Ribosomal RNA large subunit methyltransferase H is a bacterial enzyme that methylates 23S ribosomal RNA. The site considered here combines a largely nonpolar helical surface, including L63, P110, A114 and A115, with neighboring loops.

Target sequence: MMKITILTVGKLGRMVEAQLALDYASRATASGRALALGPVDILEVEARKPGKAAEAEVLRPHLEGAYVVACDEHGKAWKSRAFADHLARLRDDGNRRVVFLIGGADGLDPSILAAANETMAFGVQTWPHALARAMLAEQIYRAATILSGSPYHRD

The starting design was an 84-residue minibinder: MYKLYIYLSQKGGISWLKIRLYKDNEQIYAKNLESPGDFKKLKRIARKFYKKVKKELKVVSKKVTRFELNGRKFDVIEIKFEER

Folding the sequences together gives this model.
């Protein structure tokens, strides 16, 4: 069973994006159970001081023992089926935990980007981190449906 | 403003070097190297590239962060430059 954590800087409270992300994470957990993918959870962290370096300090302890995918605008943009296949490959490689990182407003500190196993982007446009969280949760859910053959995804 | 990132790391017998150069937050150079058993070679490559950039641009700041994660030791160097 490969656990998937969306680790993000900042708390969204009752924002619509947060509710959407939680819904997709819950659906991804249910859909992934037969695939040994999940559970899928969302973990929020906050730094006491502003800035990327302070955020890196609170992020770093959560990365031990995990395969780390950092969300960065210069990262790889995946087609949905390729992303699904990649998640399955990470599972088959024996990873017990995958962490997807979403930084705060200023992005991720260089030390976090250096430690990441890979980087990922949501295309070429800039997205607010709240929406990026929801998009990532939806793509993980979509990946589960692709791997299970559910009719949610269409090529 | 120019930002140069040099990421050096090692785990077991394998060493890694990543170089990233940005102009006004746009990536203008990227290089990845992996070298079994030759961390010193990667350090020399990084130093050569830094000296090349330093010839053309003025150093504003330099920050080094060192840490270990998942048994891999990291040296992360951030250098900010301005035009001469």
């Amino acid at each position: 069973m490969m656990k998937i954590t969306i680790l993000t800087v900042g708390k969204l409270g009752r924002m619509v994006e947060a509710q959407l992300a939680l819904d997709y994470a819950s659906r991804a957990t249910a859909s992934g159970r037969a695939l040994a993918l999940g559970p899928v959870d969302i973990l929020e962290v906050e730094a006491r001081k502003p800035g990327k370096a302070a955020e890196a300090e609170v992020l770093r302890p959560h990365l031990e023992g995990a395969y780390v995918v950092a969300c960065d605008e210069h990262g790889k943009a995946w087609k949905s089926r390729a992303f699904a296949d990649h998640l399955a490959r990470l599972r088959d490689d024996g990873n017990r935990r995958v962490v997807f990182l979403i930084g705060g407003a200023d992005g991720l500190d260089p030390s976090i980007l250096a430690a990441a196993n890979e980087t990922m982007a949501f295309g070429v446009q800039t997205w607010p981190h709240a929406l990026a969280r929801a998009m990532l949760a939806e793509q993980i859910y979509r990946a589960a449906t692709i791997l299970s053959g559910s009719p949610y995804h269409r090529d | 403003m120019y930002k140069l990132y040099i990421y050096l790391s090692q785990k077991g017998g394998i060493s890694w070097l990543k170089i990233r150069l940005y102009k006004d937050n746009e990536q203008i150079y990227a290089k990845n190297l992996e070298s079994p058993g030759d961390f010193k070679k990667l350090k020399r490559i990084a130093r050569k590239f830094y000296k090349k950039v330093k010839k053309e641009l003025k150093v504003v700041s330099k920050k080094v962060t060192r840490f270990e994660l998942n048994g891999r030791k990291f040296d992360v160097i951030e250098i900010k430059f301005e035009e001469r």

All structures and outcomes described here were computed, and binding was never measured. Each variant was made from, and compared with, the parent sequence, meaning the best binder up to that point.

The first change, N70V, replaced a loop asparagine that lay against target E64 and hydrogen-bonded to it and to the target backbone at L63, G65 and A66. It was predicted to destabilize the complex. No reliable binding mode emerged, perhaps because the valine side chain cannot form hydrogen bonds.

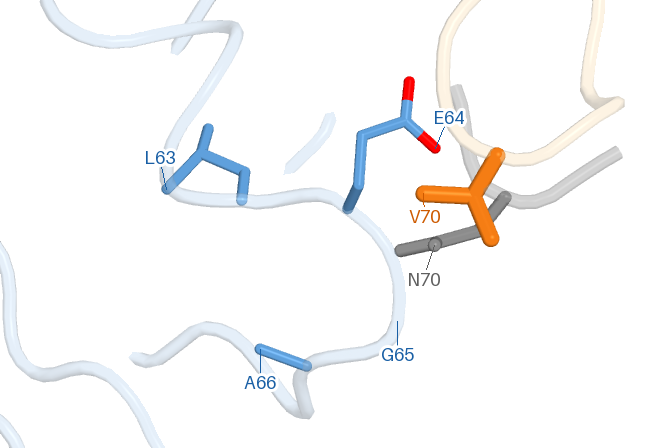
N70V beside target L63, E64, G65 and A66, with the old side chain gray, the new one orange and target residues blue. These views use one predicted model apiece and draw its polar contacts as dashes; the text goes by what most predictions agree on, which may be fewer bonds.

L69F, N70K and F74I altered the same asparagine, a leucine resting on target L63 and E64, and a phenylalanine covering target A114 and A115. The variant scored far below the parent sequence and could not be placed with confidence. Both packing and hydrogen bonding may have suffered.

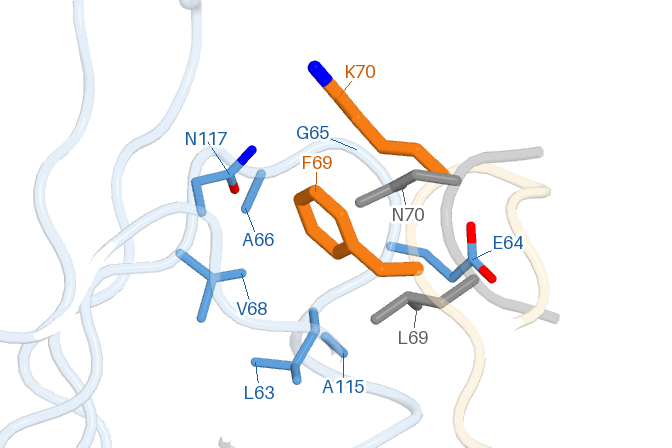
L69F and N70K overlaid on the parent pose, near target L63, E64, G65 and A66.

K63R exchanged a lysine on the binder's fourth strand that only grazed target A53. The change was predicted to be helpful and was carried forward. The arginine formed a salt bridge with target D109, probably because its broad guanidinium group could reach the carboxylate. Binder T65 also settled against target S111, while binder N70 lost its hydrogen bond to target L63.

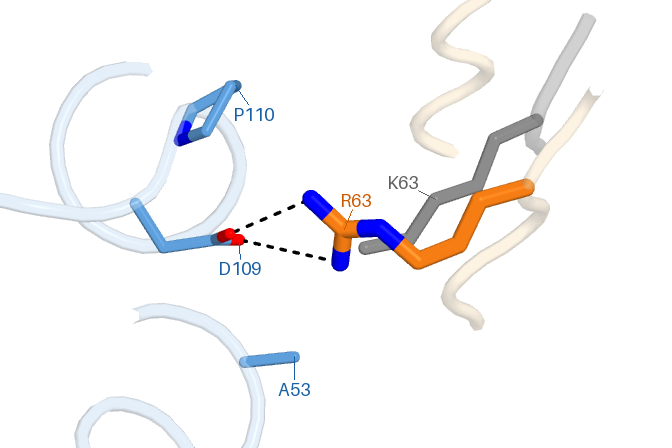
K63R with target A53, D109 and P110.

Y5D, I14M and Q27R came next. The first-strand tyrosine had rested on target P110, whereas the other two residues had no lasting contact. The predicted gain was large, and this variant became the parent sequence. Binder D5 still touched the proline, M14 had no steady partner, and R27 lay against target H74 and hydrogen-bonded to its backbone. Binder Y22 and E78 gained contacts with target H74 and P110, respectively. The wider interface plausibly helped, although this variant alone could not apportion the credit.

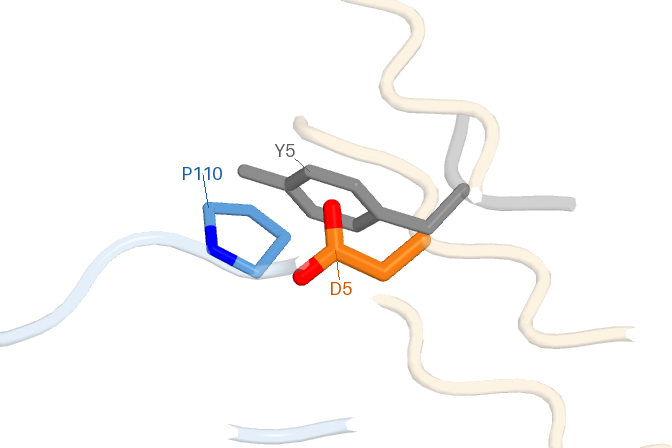
Y5D beside target P110.

E26W, L69Y and F74L replaced a glutamate that brushed target H74, the leucine on target L63 and E64, and the ring over target A114 and A115. Together they were predicted to destabilize the complex severely. No dependable pose was found; enlarging one nonpolar side chain while shrinking another may have spoiled the fit.

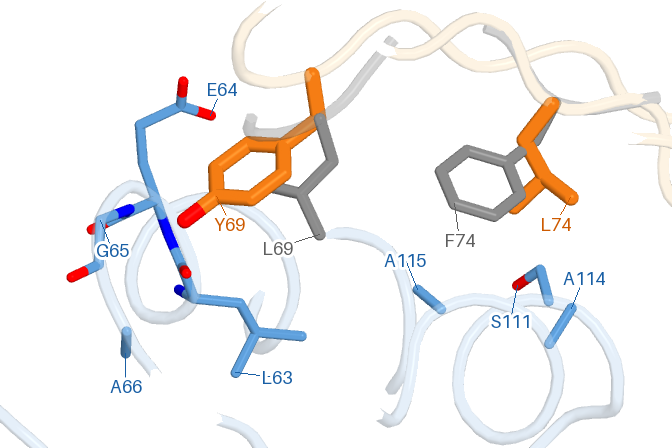
L69Y and F74L overlaid on the parent pose, near target L63, E64, A114 and A115.

D5P put proline in place of the aspartate touching target P110. A large predicted loss followed, although the contact persisted. Proline lacks a backbone amide hydrogen and may have disturbed the binder's sheet.

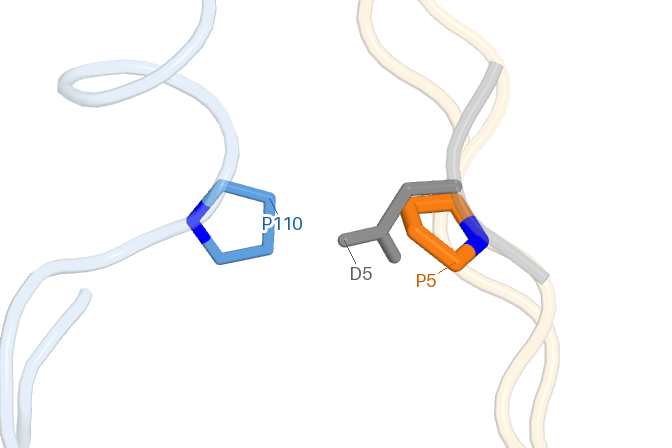
D5P beside target P110.

D5N converted the same aspartate to its neutral amide. This variant scored far below the parent sequence. The asparagine still met target P110, but binder R27 no longer lay against target H74. Since the two side chains are nearly equal in size, the negative charge probably mattered.

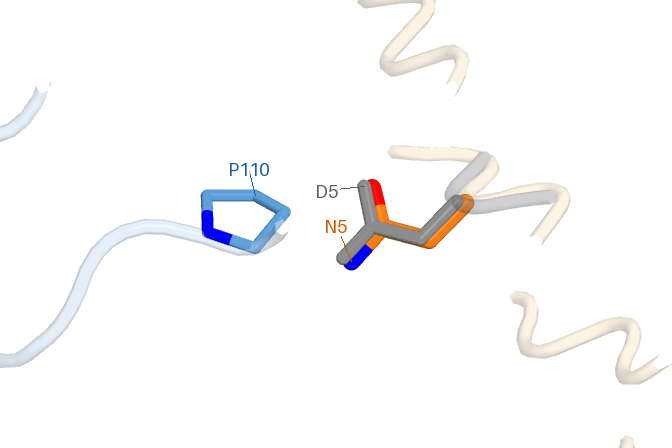
D5N beside target P110.

Y7F, E26K and R63N changed a tyrosine then lying across target P110, L113 and A114, the glutamate near target H74, and the arginine paired with target D109. The combination was predicted to be harmful. Binder F7 and K26 kept their predecessors' contacts, whereas N63 had no steady partner, making the lost salt bridge the likeliest cause.

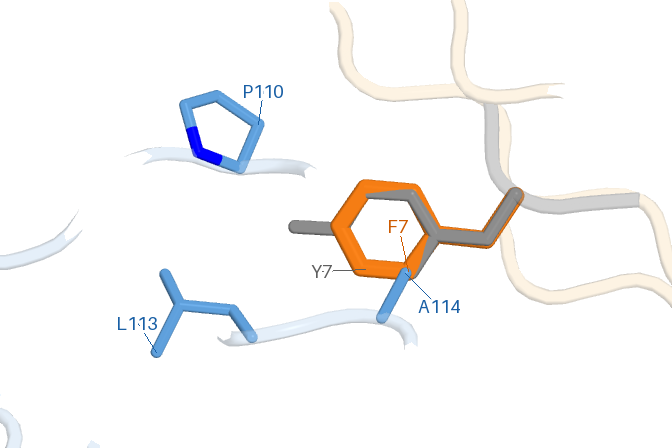
Y7F with target P110, L113 and A114.

F67L replaced a fourth-strand ring that spanned target R60, S111 and A115. The predicted loss was large, and the binder's position became uncertain. Leucine is also hydrophobic, but probably lacked the flat, broad surface needed to cover all three residues.

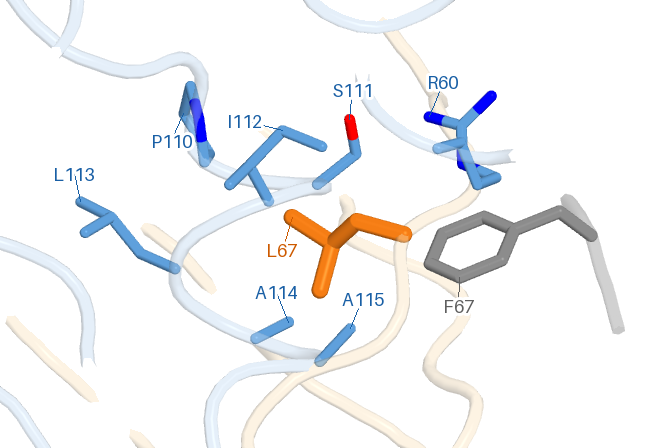
F67L overlaid on the parent pose, near target R60, S111 and A115.

D5Y returned the aspartate on target P110 to the original tyrosine. It was predicted to be very harmful. Tyrosine still touched the proline, but binder R27 lost its packing against target H74, as did binder E78 against target P110. This reversal isolated a contribution from the aspartate, which may act by positioning other binder side chains.

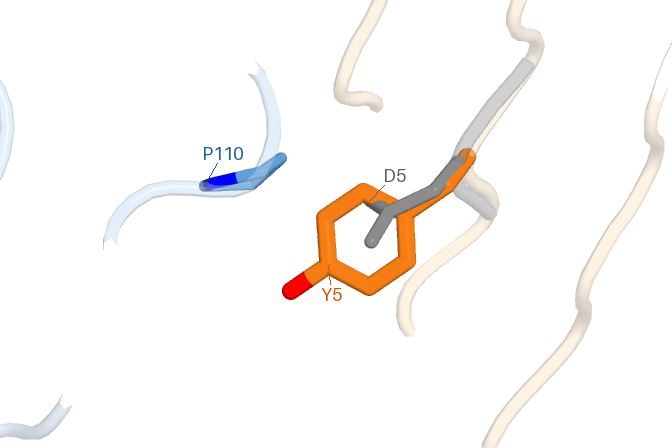
D5Y beside target P110.

Y7V, R27Y and L69V altered the tyrosine over target P110, L113 and A114, the arginine at target H74, and the leucine on target L63 and E64. The variant scored below the parent sequence. Binder V7 reached only target A114, binder Y27 touched target H74 without the hydrogen bond, and binder V69 met target R60 and L63. Any of these shifts could have contributed.

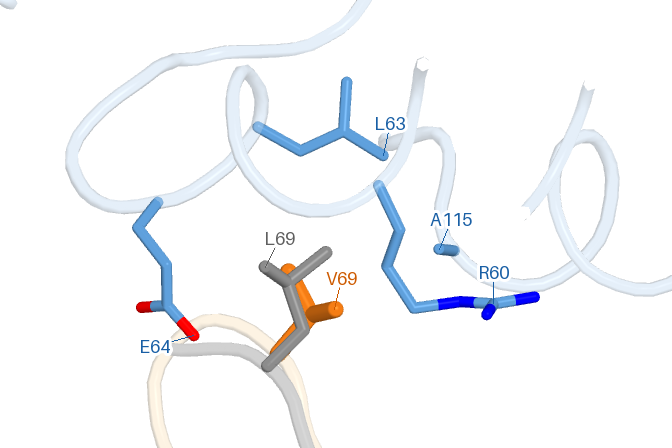
L69V with target R60, L63, E64 and A115.

K3R, Y7D and F67H replaced a lysine that skimmed target P110, the same tyrosine, and the ring across target R60, S111 and A115. They were predicted to destabilize the complex greatly. Binder R3 made no lasting contact, D7 retained only target A114, and binder H67 lost target A115. The more polar replacements probably covered the nonpolar surface poorly.

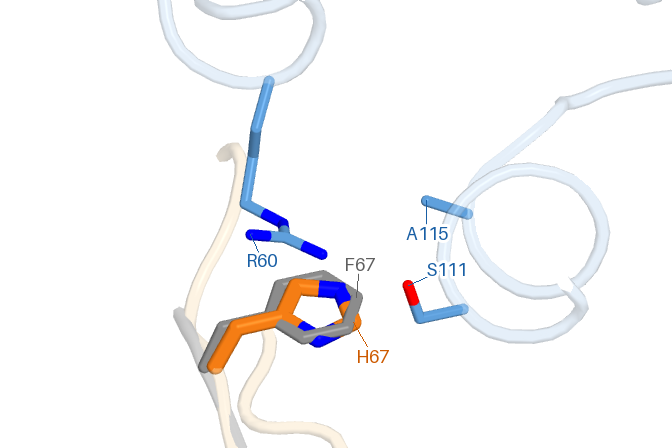
F67H with target R60, S111 and A115.

F74D substituted aspartate for the fifth-strand phenylalanine on target A114 and A115. The result was a large predicted loss. The aspartate scarcely reached target A114, and a new hydrogen bond from binder R72 to that residue's backbone did not compensate. Alanine methyl groups presumably offered little to a carboxylate that favors water.

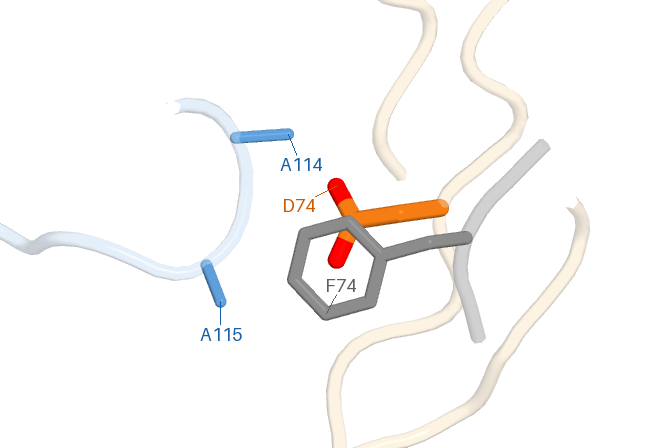
F74D with target A114 and A115.

D5E, Y22W and E26R changed the aspartate on target P110, a tyrosine against target H74, and the glutamate grazing that histidine. This variant fell far below the parent sequence. Binder E5 and W22 kept their partners, but R26 had none, and binder R27 and E78 lost their packing. The resemblance to D5Y suggested that length matters at position 5 as well as charge, though the accompanying changes left this uncertain.

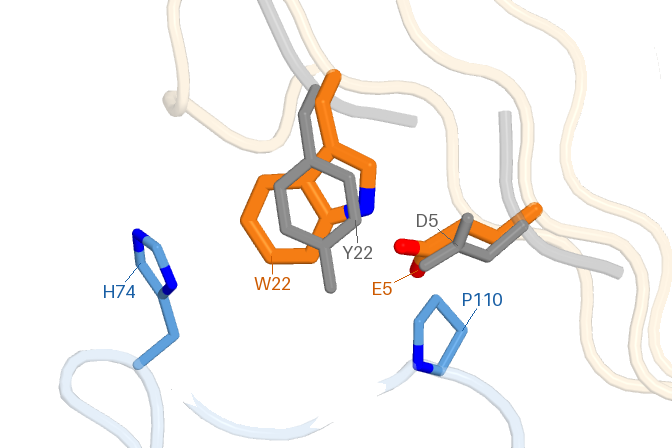
Y22W and D5E with target H74 and P110.

D5Y, L8F and R63K replaced the aspartate on target P110, a leucine with no regular target contact, and the arginine bridging to target D109. The set was predicted to be strongly destabilizing. Binder Y5 touched the proline, F8 had no steady partner, and K63 merely brushed target A53. Binder T65 and E78 also lost their packing. The two reversals probably accounted for much of the loss.

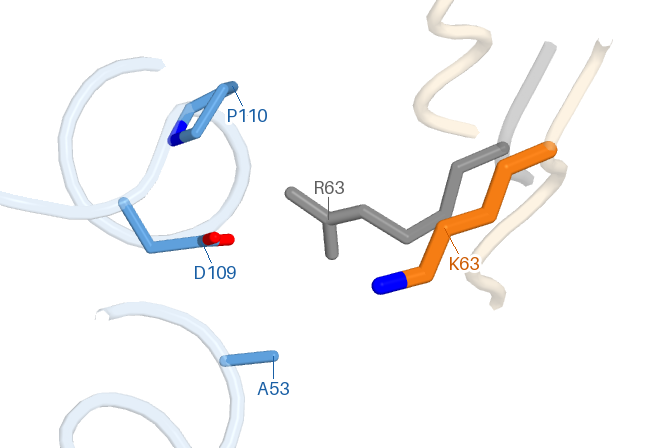
R63K with target A53, D109 and P110.

F67I placed a β-branched side chain where phenylalanine had covered target R60, S111 and A115. It was predicted to be highly harmful, and no convincing binding mode remained. As with leucine, hydrophobicity alone apparently could not substitute for the ring.

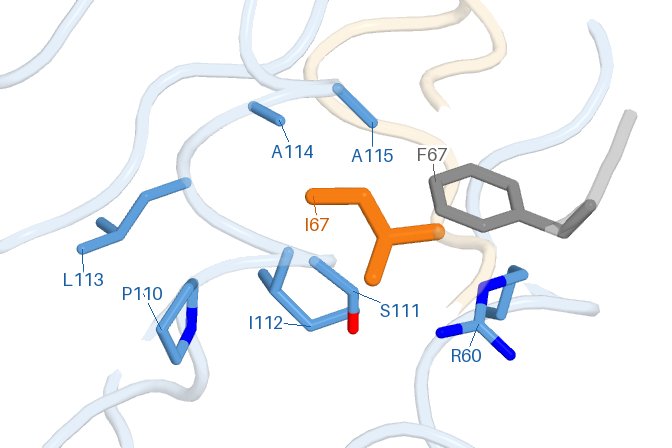
F67I overlaid on the parent pose, near target R60, S111 and A115.

Y7I exchanged the tyrosine spanning target P110, L113 and A114. The change brought a predicted loss. Like valine and aspartate before it, isoleucine reached only target A114, suggesting that an aromatic ring was needed to span the patch.

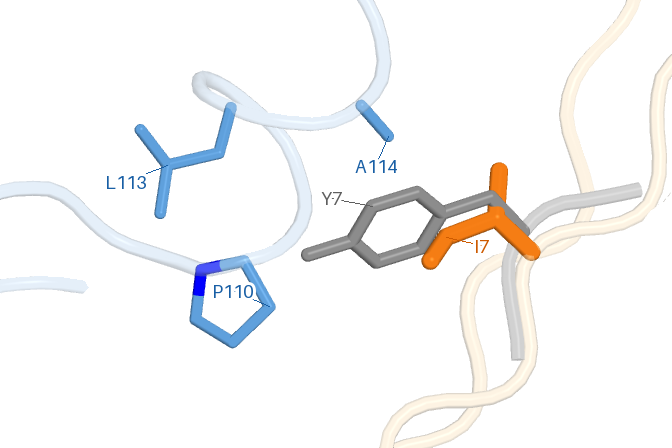
Y7I with target P110, L113 and A114.

The best design overall carried Y5D, I14M, Q27R and K63R. It scored far above the starting design, and its interface was predicted with confidence.

Final sequence: MYKLDIYLSQKGGMSWLKIRLYKDNERIYAKNLESPGDFKKLKRIARKFYKKVKKELKVVSKRVTRFELNGRKFDVIEIKFEER

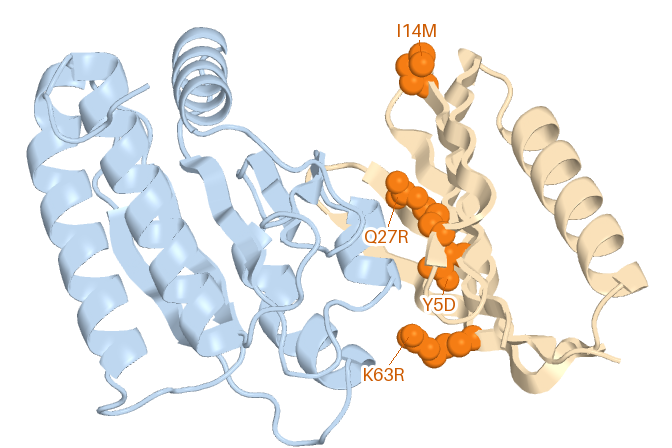
The final complex, with the target pale blue, the binder pale orange and the side chains changed from the start shown as orange spheres.

For this target, the predictions favored a sheet presenting broad nonpolar side chains to the helical surface. In the binder, that meant phenylalanine at 67 and 74 and an aromatic ring at 7, accompanied by L69 and V76, whose separate contributions were not tested.

Around that core, they favored well-placed polar groups: arginine at binder position 63 to pair with target D109, asparagine at 70 to hydrogen-bond with the target loop at E64 and G65, and aspartate at 5, whose advantage was not explained by its own contact. Binder Y22, N25 and R27 extended the interface to the target loop at E73 and H74, although none was varied alone. The changes to avoid, by these predictions, were trading the central rings for smaller or charged side chains, removing the salt bridge or the loop hydrogen bonds, and replacing binder D5, even with a close chemical relative.